Our target was a hemerythrin-like domain-containing protein from Pseudomonadota: MAYFTWSEELRVGNSFIDSDHQKLISLVNRLHDAMAQGHGKDILGKIFDELIRYTREHFTREEEHMQKIRYADFAAHKQEHDKLIKDVVDLQSKFNAGNGMLSVQVSGFLRNWLVNHIMKTDTKLASALQAA

We began with this antibody Fv, numbered sequentially along each chain: VH: QVQLTESGPGLVAPSQSLSITCTVSGFSLTDNKMHWVRQPPGKGLEWLVVIYPDDSAKYNSALKSRLSISKDNSKSQVFLKMNSLQTDDTAMYYCARLLIEDYWGQGTTLTVSS VL: DIELTQSPATLSVTPGDSVSLSCRASQSVEIYLHWYQQKSHESPRLLIKYADTLESGIPSRFSGSGSGTDFTLSINSVETEDFGMYFCQQAASSPKTFGGGTKLEIK

This is the structural model for those sequences.
């Protein structure tokens, strides 16, 4: 049962960015579904670790492309990436401390974070990559 | 400050074509999707089309054969064209930027009448 | 096309009342359901995005809930500026569609 799936509303118009975003959405859904099914911390932790790893890889791909084209907003965009990573790692630490109620709020935070970043920030990057 | 302004012909005869322009300020069309939405008198809203920063577009399939969207990034203008107008195309036509920071123009009225 | 059915068609209330407006989708739209307000002679204004997220600048007396096919817009303690039309809109599937609206009017 999907928490939320990809919608064309979220499309930014760059193939690798849109593909990465679909994978991130899938990982958020897996985490949410595992919590709803009552899976233990080990299974939830593995899914959360994969989500963080893939998020870092996605941000690295974006930042490498931003540097290649000398993207004017690189510093501001990277700062947003760095803040989100810090927030997600902090949530992971709270989750690993065994707070089950915090776990439900984690998927809501990740959904809102992902949608806002896609719609505000990655749309601008996708446009700049297309023009390069 | 963000501003969207629609302009169009006002009154058009049946079977003719509509051309309306949305002029934007306060943000760039290279960074933002733009939508057209219409509202017939006394009725609800009907979504028509979105144009993406890369000039790709997605149309309401019920109207796709009659709709065309384009833009000029340097003039900050979005253009909507609709062919083969009928009286039930009479509506207020809005351009909008949706959801991120939601902005709508004031709308331009189209009346299709003989 | 996904049809959105809003009920009631009209809701007559006194300022200070709390109200709930319903939007039902013909198939699941998951969380891709947005709520708009439209006052007489004005353009629509976004209130709630993604079912439950309050748009910046919208008073906290507005809230949204639901997922899938059944959604609710709630207004806690209606104020005089709240009277007007309310539309739900889905963005899960193309074409994006709007509900027929609920008119909130003074009793």
């Amino acid at each position: 049962m999907a928490y939320f799936t990809w919608s064309e509303e979220l499309r930014v118009g760059n193939s690798f960015i849109d593909s990465d975003h679909q994978k991130l959405i899938s990982l958020v859904n897996r985490l949410h579904d595992a919590m709803a099914q009552g899976h233990g911390k080990d299974i939830l932790g593995k899914i959360f670790d994969e989500l963080i790893r893939y998020t870092r890889e996605h941000f690295t791909r974006e930042e490498e492309h931003m540097q290649k084209i000398r993207y004017a907003d690189f510093a501001a965009h990277k700062q947003e990436h760095d803040k989100l990573i810090k927030d997600v790692v902090d949530l992971q630490s709270k989750f690993n401390a065994g707070n089950g109620m915090l776990s439900v709020q984690v998927s809501g935070f990740l959904r809102n974070w992902l949608v806002n970043h896609i719609m505000k920030t990655d749309t601008k990057l996708a446009s700049a990559l297309q023009a390069a | 400050q963000v501003q969207l302004t629609e302009s169009g012909p006002g009154l058009v005869a049946p079977s003719q074509s509509l051309s309306i322009t949305c002029t934007v300020s306060g943000f760039s069309l290279t960074d933002n999707k733009m939508h057209w939405v219409r509202q017939p008198p006394g009725k609800g809203l009907e979504w028509l089309v979105v144009i993406y920063p890369d000039d790709s577009a997605k149309y309401n399939s019920a109207l796709k054969s009659r709709l065309s969207i384009s833009k000029d990034n340097s003039k900050s203008q979005v253009f909507l064209k609709m062919n083969s107008l009928q009286t039930d195309d009479t509506a207020m036509y809005y351009c909008a930027r949706l959801l991120i920071e939601d902005y709508w123009g004031q709308g331009t009225t189209l009346t299709v009448s003989s | 096309d996904i049809e959105l059915t809003q009920s009631p068609a009209t809701l007559s209330v006194t300022p200070g009342d709390s109200v709930s407006l319903s939007c039902r989708a013909s198939q699941s739209v998951e969380i891709y359901l947005h709520w708009y307000q439209q006052k007489s002679h004005e353009s629509p204004r976004l209130l709630i995005k993604y079912a439950d997220t309050l748009e910046s600048g919208i008073p906290s007396r507005f809230s949204g809930s639901g997922s899938g096919t059944d959604f609710t817009l709630s207004i806690n303690s209606v104020e005089t500026e709240d009277f007007g039309m309310y539309f739900c809109q889905q963005a899960a599937s193309s074409p994006k569609t709007f509900g027929g609206g609920t008119k909130l009017e003074i009793k």

All structures and changes in binding were predicted by computer, and none was measured at the bench.

The first mutant carried light-chain A92K, in CDR-L3, where the alanine only grazed target S7. The modelled interface improved. The lysine hydrogen-bonded to target T5 and the backbone of W6, while its own backbone bonded to S7. A long, flexible donor probably suited this polar stretch of loop, and the mutant became the parent.

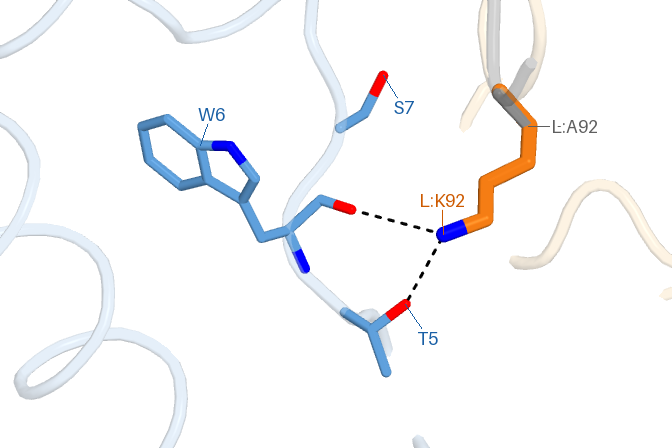
Light-chain A92K beside target T5, W6 and S7, with the old side chain gray, the new one orange and the target's residues blue. Each close-up shows one of several predicted models, with close polar atoms joined by dashes; some don't hold up in repeat predictions, and the text doesn't count them.

Next came heavy-chain P53S/I100V. The CDR-H2 proline had brushed target T123 and S127, and the CDR-H3 isoleucine had rested against M119 and K120. The modelled interface held roughly steady, so the parent stayed. The serine skimmed target Q130, while the shorter valine kept M119 but lost K120, a contact that seemed dispensable here.

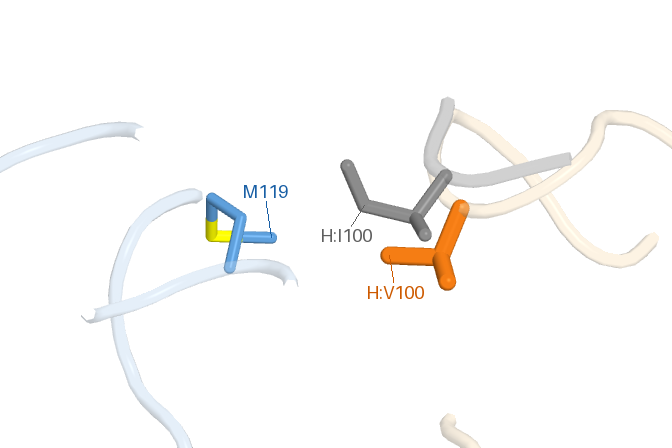
Heavy-chain I100V and target M119, with the old binder superimposed on the new pose.

Light-chain Y32M replaced a CDR-L1 tyrosine that lay against target F4, T5, S7 and L10 and hydrogen-bonded to the T5 backbone. The modelled interface deteriorated sharply, and the change was dropped. The mutant could not be placed reliably, leaving no new contacts to interpret. Methionine has neither the ring nor the hydroxyl, which presumably helped anchor the antibody.

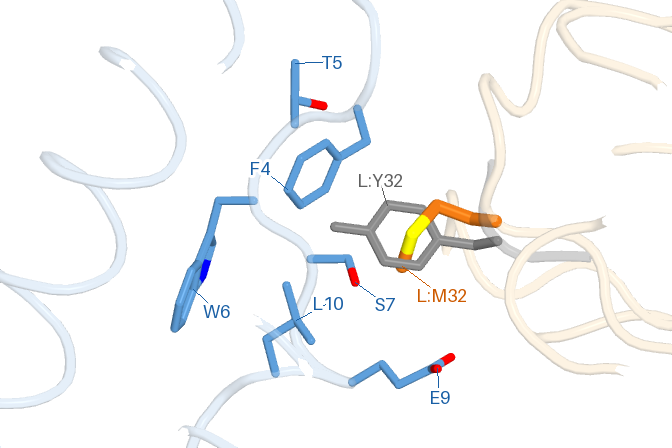
Light-chain Y32M with target F4, T5, W6, S7, E9 and L10.

In CDR-H1, heavy-chain K33H exchanged a lysine that hydrogen-bonded to the backbone of target E9. Here the modelled interface improved, giving us a new parent. The histidine settled against target E9 and M119 and bonded to the R11 backbone. Its compact ring may have helped by offering a packing surface as well as a polar contact.

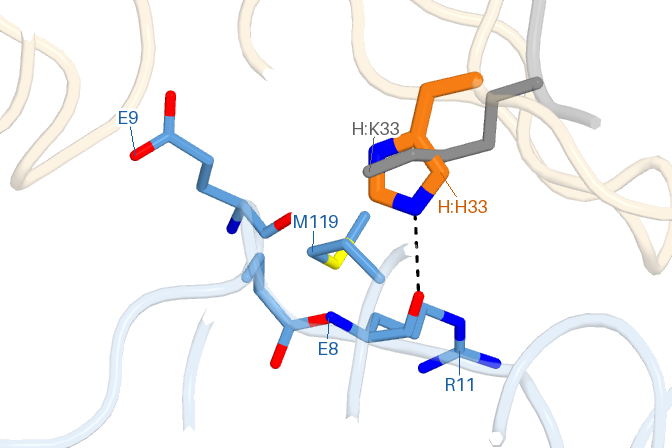
Heavy-chain K33H among target E8, E9, R11 and M119.

Heavy-chain I100F enlarged the side chain lying on target M119 and K120. This left the modelled interface much as it was, and the change was not kept. The phenylalanine also reached target N116, and heavy-chain D54 met G13. The helix surface apparently had room for a ring without rewarding it.

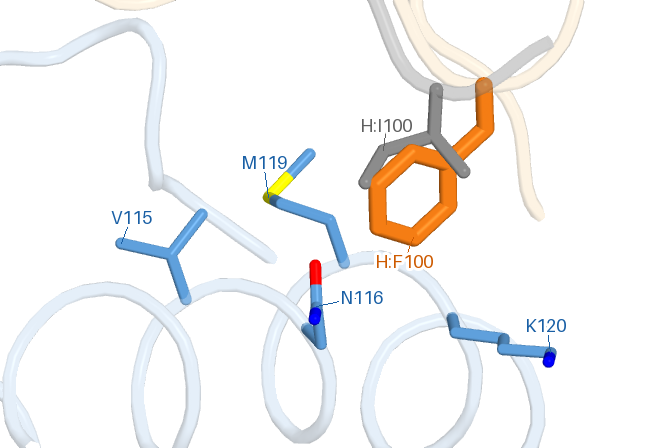
Heavy-chain I100F alongside target V115, N116, M119 and K120.

Another mutant combined heavy-chain E101D with light-chain E30Y. The heavy-chain glutamate had scarcely reached target K120, whereas the light-chain one lay against A2, Y3 and T5, hydrogen-bonding to the T5 side chain and backbone. The modelled interface deteriorated, and both changes were discarded. The aspartate had no lasting contact, and the tyrosine lay on target M1, A2 and T5 without those bonds. Light-chain K92 also traded its T5 bond for packing, and light-chain A91 left target E9. The lost bonds around T5 were a plausible cause, though neither change was tried alone.

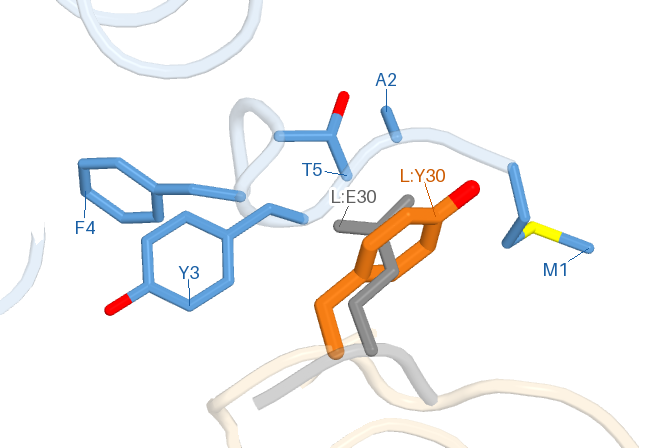
Light-chain E30Y next to target M1, A2, Y3, F4 and T5.

We then had heavy-chain L99A with light-chain Y50I. The leucine had leaned on target E9, and the CDR-L2 tyrosine had hydrogen-bonded to E9 while lying against it and V115. A large deterioration of the modelled interface followed, so the parent stood. The alanine hardly reached E9, and the isoleucine, unable to donate a side-chain hydrogen bond, sat on target L10, V115 and M119. The antibody shifted, and heavy-chain H33 and Y52 lost contacts with target R11. Light-chain K96 gained a salt bridge to E9, which evidently did not compensate. Disturbing the surroundings of E9 probably did the damage, but we could not divide it between the changes.

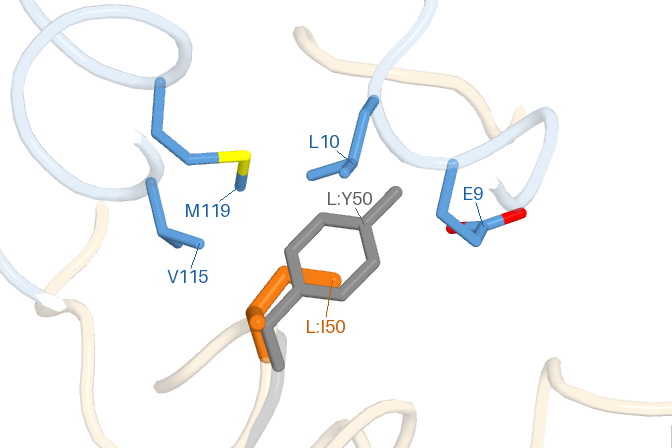
Light-chain Y50I near target E9, L10, V115 and M119, with the old binder superimposed on the new pose.

Light-chain K92F removed the lysine that bonded to target T5 and the W6 backbone. The modelled interface deteriorated markedly, and we kept the lysine. The phenylalanine made only glancing contact with target T5 and S7. Like the original alanine, it had no side-chain donor, suggesting that this site valued hydrogen bonding over bulk.

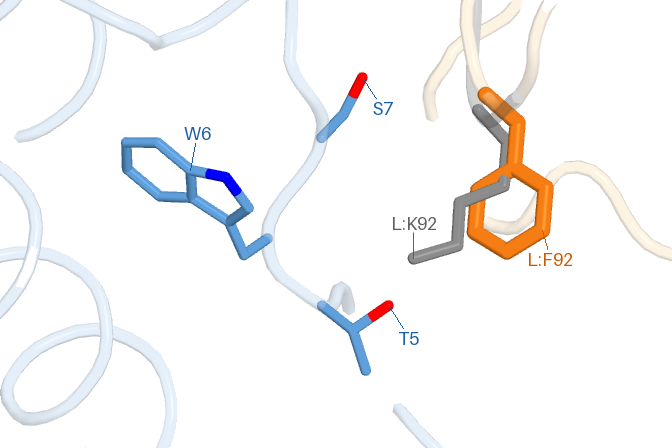
Light-chain K92F beside target T5, W6 and S7.

Next door, light-chain A91G took away a methyl group resting on target E9, at a residue whose backbone bonded to S7. No real change appeared in the modelled interface, and the alanine stayed. Glycine preserved the backbone bond but lost the packing, a loss perhaps offset by a salt bridge from light-chain K96 to target E9.

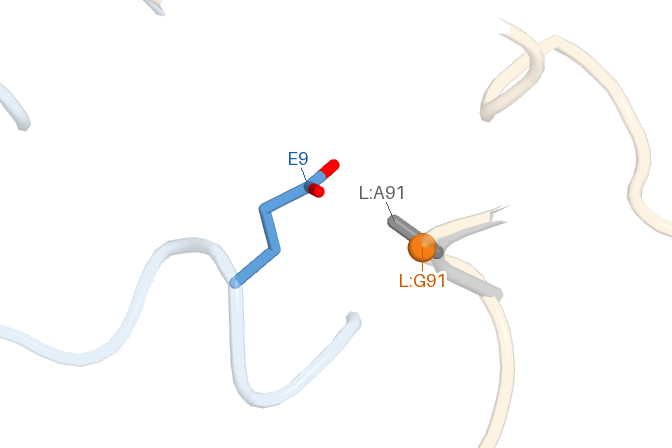
Light-chain A91G and target E9.

Heavy-chain D31H altered a CDR-H1 aspartate lying against target T123 and K124. The modelled interface was essentially unchanged, so this was not carried forward. The histidine kept those contacts, reached target S127 and bonded to T123 through its own backbone. The contacts did not explain why these additions brought no gain.

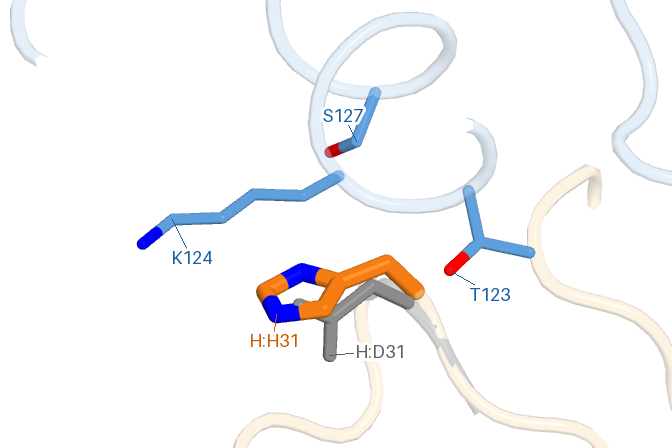
Heavy-chain D31H against target T123, K124 and S127.

Light-chain I31V trimmed a CDR-L1 side chain that touched target Y3, F4 and R111. The modelled interface improved greatly, and this mutant took over as parent. The valine retained those neighbours and added a backbone-to-backbone hydrogen bond with Y3, while light-chain Y50 came against target R111. Isoleucine's particular shape may have kept the two backbones from settling together.

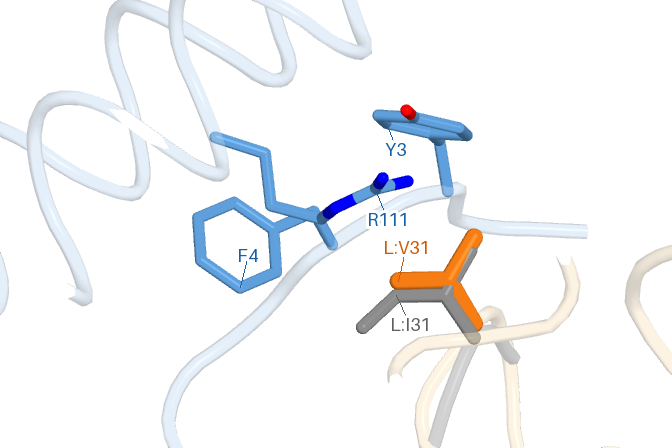
Light-chain I31V with target Y3, F4 and R111.

Heavy-chain S56G was paired with light-chain K96Y. The serine had hydrogen-bonded to target R11, and the lysine had only brushed E9. Together they improved the modelled interface, and both entered the parent. The glycine barely reached R11, the tyrosine lightly touched target S7, E8 and E9, and heavy-chain Y52 gained packing against E8. A subtle resettling was possible, but these contacts did not clearly explain the gain, and neither change could be credited alone.

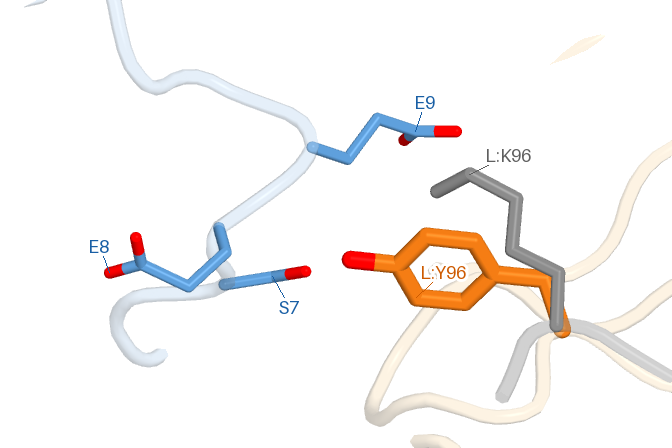
Light-chain K96Y near target S7, E8 and E9.

Heavy-chain P53S then appeared by itself, with the proline now just skirting target R11 and V12. The modelled interface neither improved nor deteriorated appreciably, and the proline remained. The serine made the same faint contacts, as might be expected at a peripheral position. Elsewhere, heavy-chain H33 gained a bond to the target E9 backbone but left M119, while light-chain Y32 came against E9 and light-chain H34 lost its bond there.

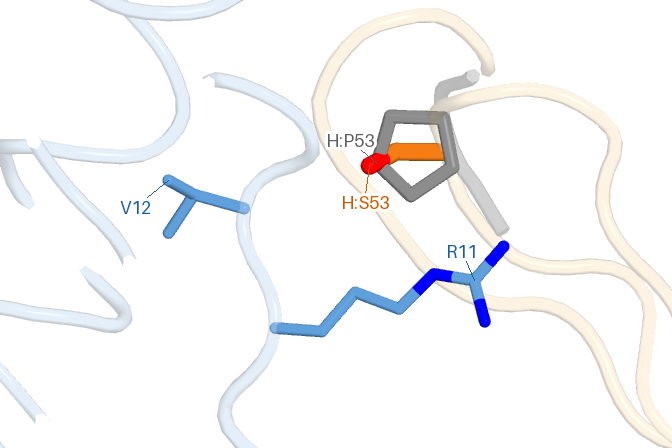
Heavy-chain P53S beside target R11 and V12.

Light-chain V31Q replaced the valine that touched target Y3, F4 and R111 and shared a backbone bond with Y3. The modelled interface stayed about level, so we retained the valine. Glutamine kept that bond and the packing on Y3 and R111, while light-chain Y50 took over the F4 contact. Since a longer, polar residue served about as well, the backbone pairing probably mattered more than small size or hydrophobicity.

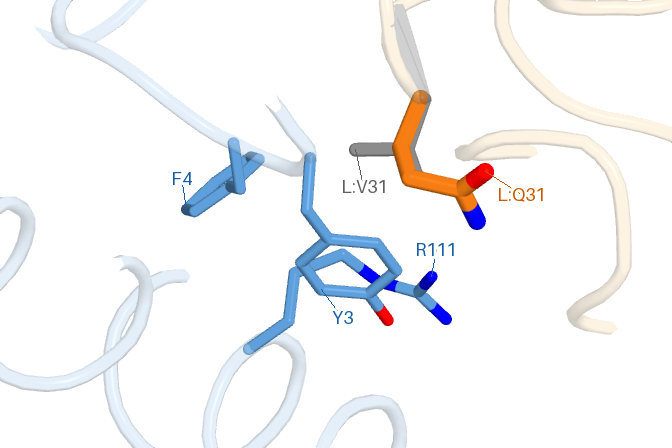
Light-chain V31Q with target Y3, F4 and R111.

The best design overall carried heavy-chain K33H/S56G and light-chain I31V/A92K/K96Y. Its modelled interface was confidently predicted and greatly improved over the start.

Its sequence was: VH: QVQLTESGPGLVAPSQSLSITCTVSGFSLTDNHMHWVRQPPGKGLEWLVVIYPDDGAKYNSALKSRLSISKDNSKSQVFLKMNSLQTDDTAMYYCARLLIEDYWGQGTTLTVSS VL: DIELTQSPATLSVTPGDSVSLSCRASQSVEVYLHWYQQKSHESPRLLIKYADTLESGIPSRFSGSGSGTDFTLSINSVETEDFGMYFCQQAKSSPYTFGGGTKLEIK

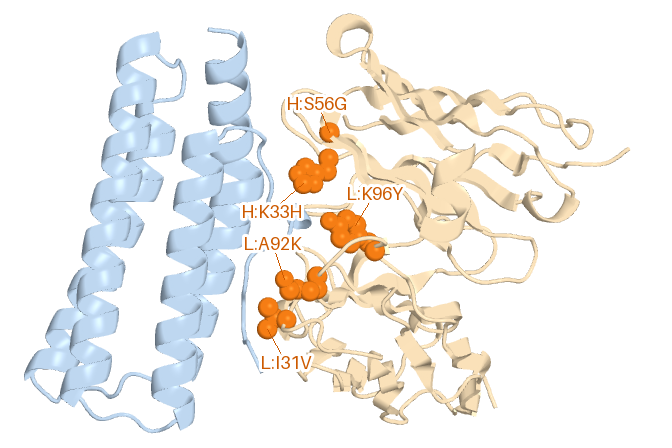
The whole final complex, with the target pale blue, the binder pale orange and the side chains that differ from the start as orange spheres.

So what did this target want? Along its N-terminal stretch, from Y3 to S7, the predictions favored hydrogen-bonding partners on the light chain: glutamate at 30, tyrosine at 32, a long donor such as lysine at 92, and valine or glutamine at 31, with the backbone paired to target Y3. Around target E9, they favored keeping light-chain Y50 and heavy-chain L99, with heavy-chain H33 bridging E9, R11 and M119. Light-chain D52 and heavy-chain D54 supplied salt bridges to target R111 and R11, respectively, though neither was varied. Heavy-chain G56 and light-chain Y96 were favored as a pair.

There was more latitude at heavy-chain 31, 53 and 100 and light-chain 91, where the alternatives made little predicted difference. What the predictions argued against was giving up side-chain hydrogen bonds to the target's T5, W6 and E9 in exchange for hydrophobic packing.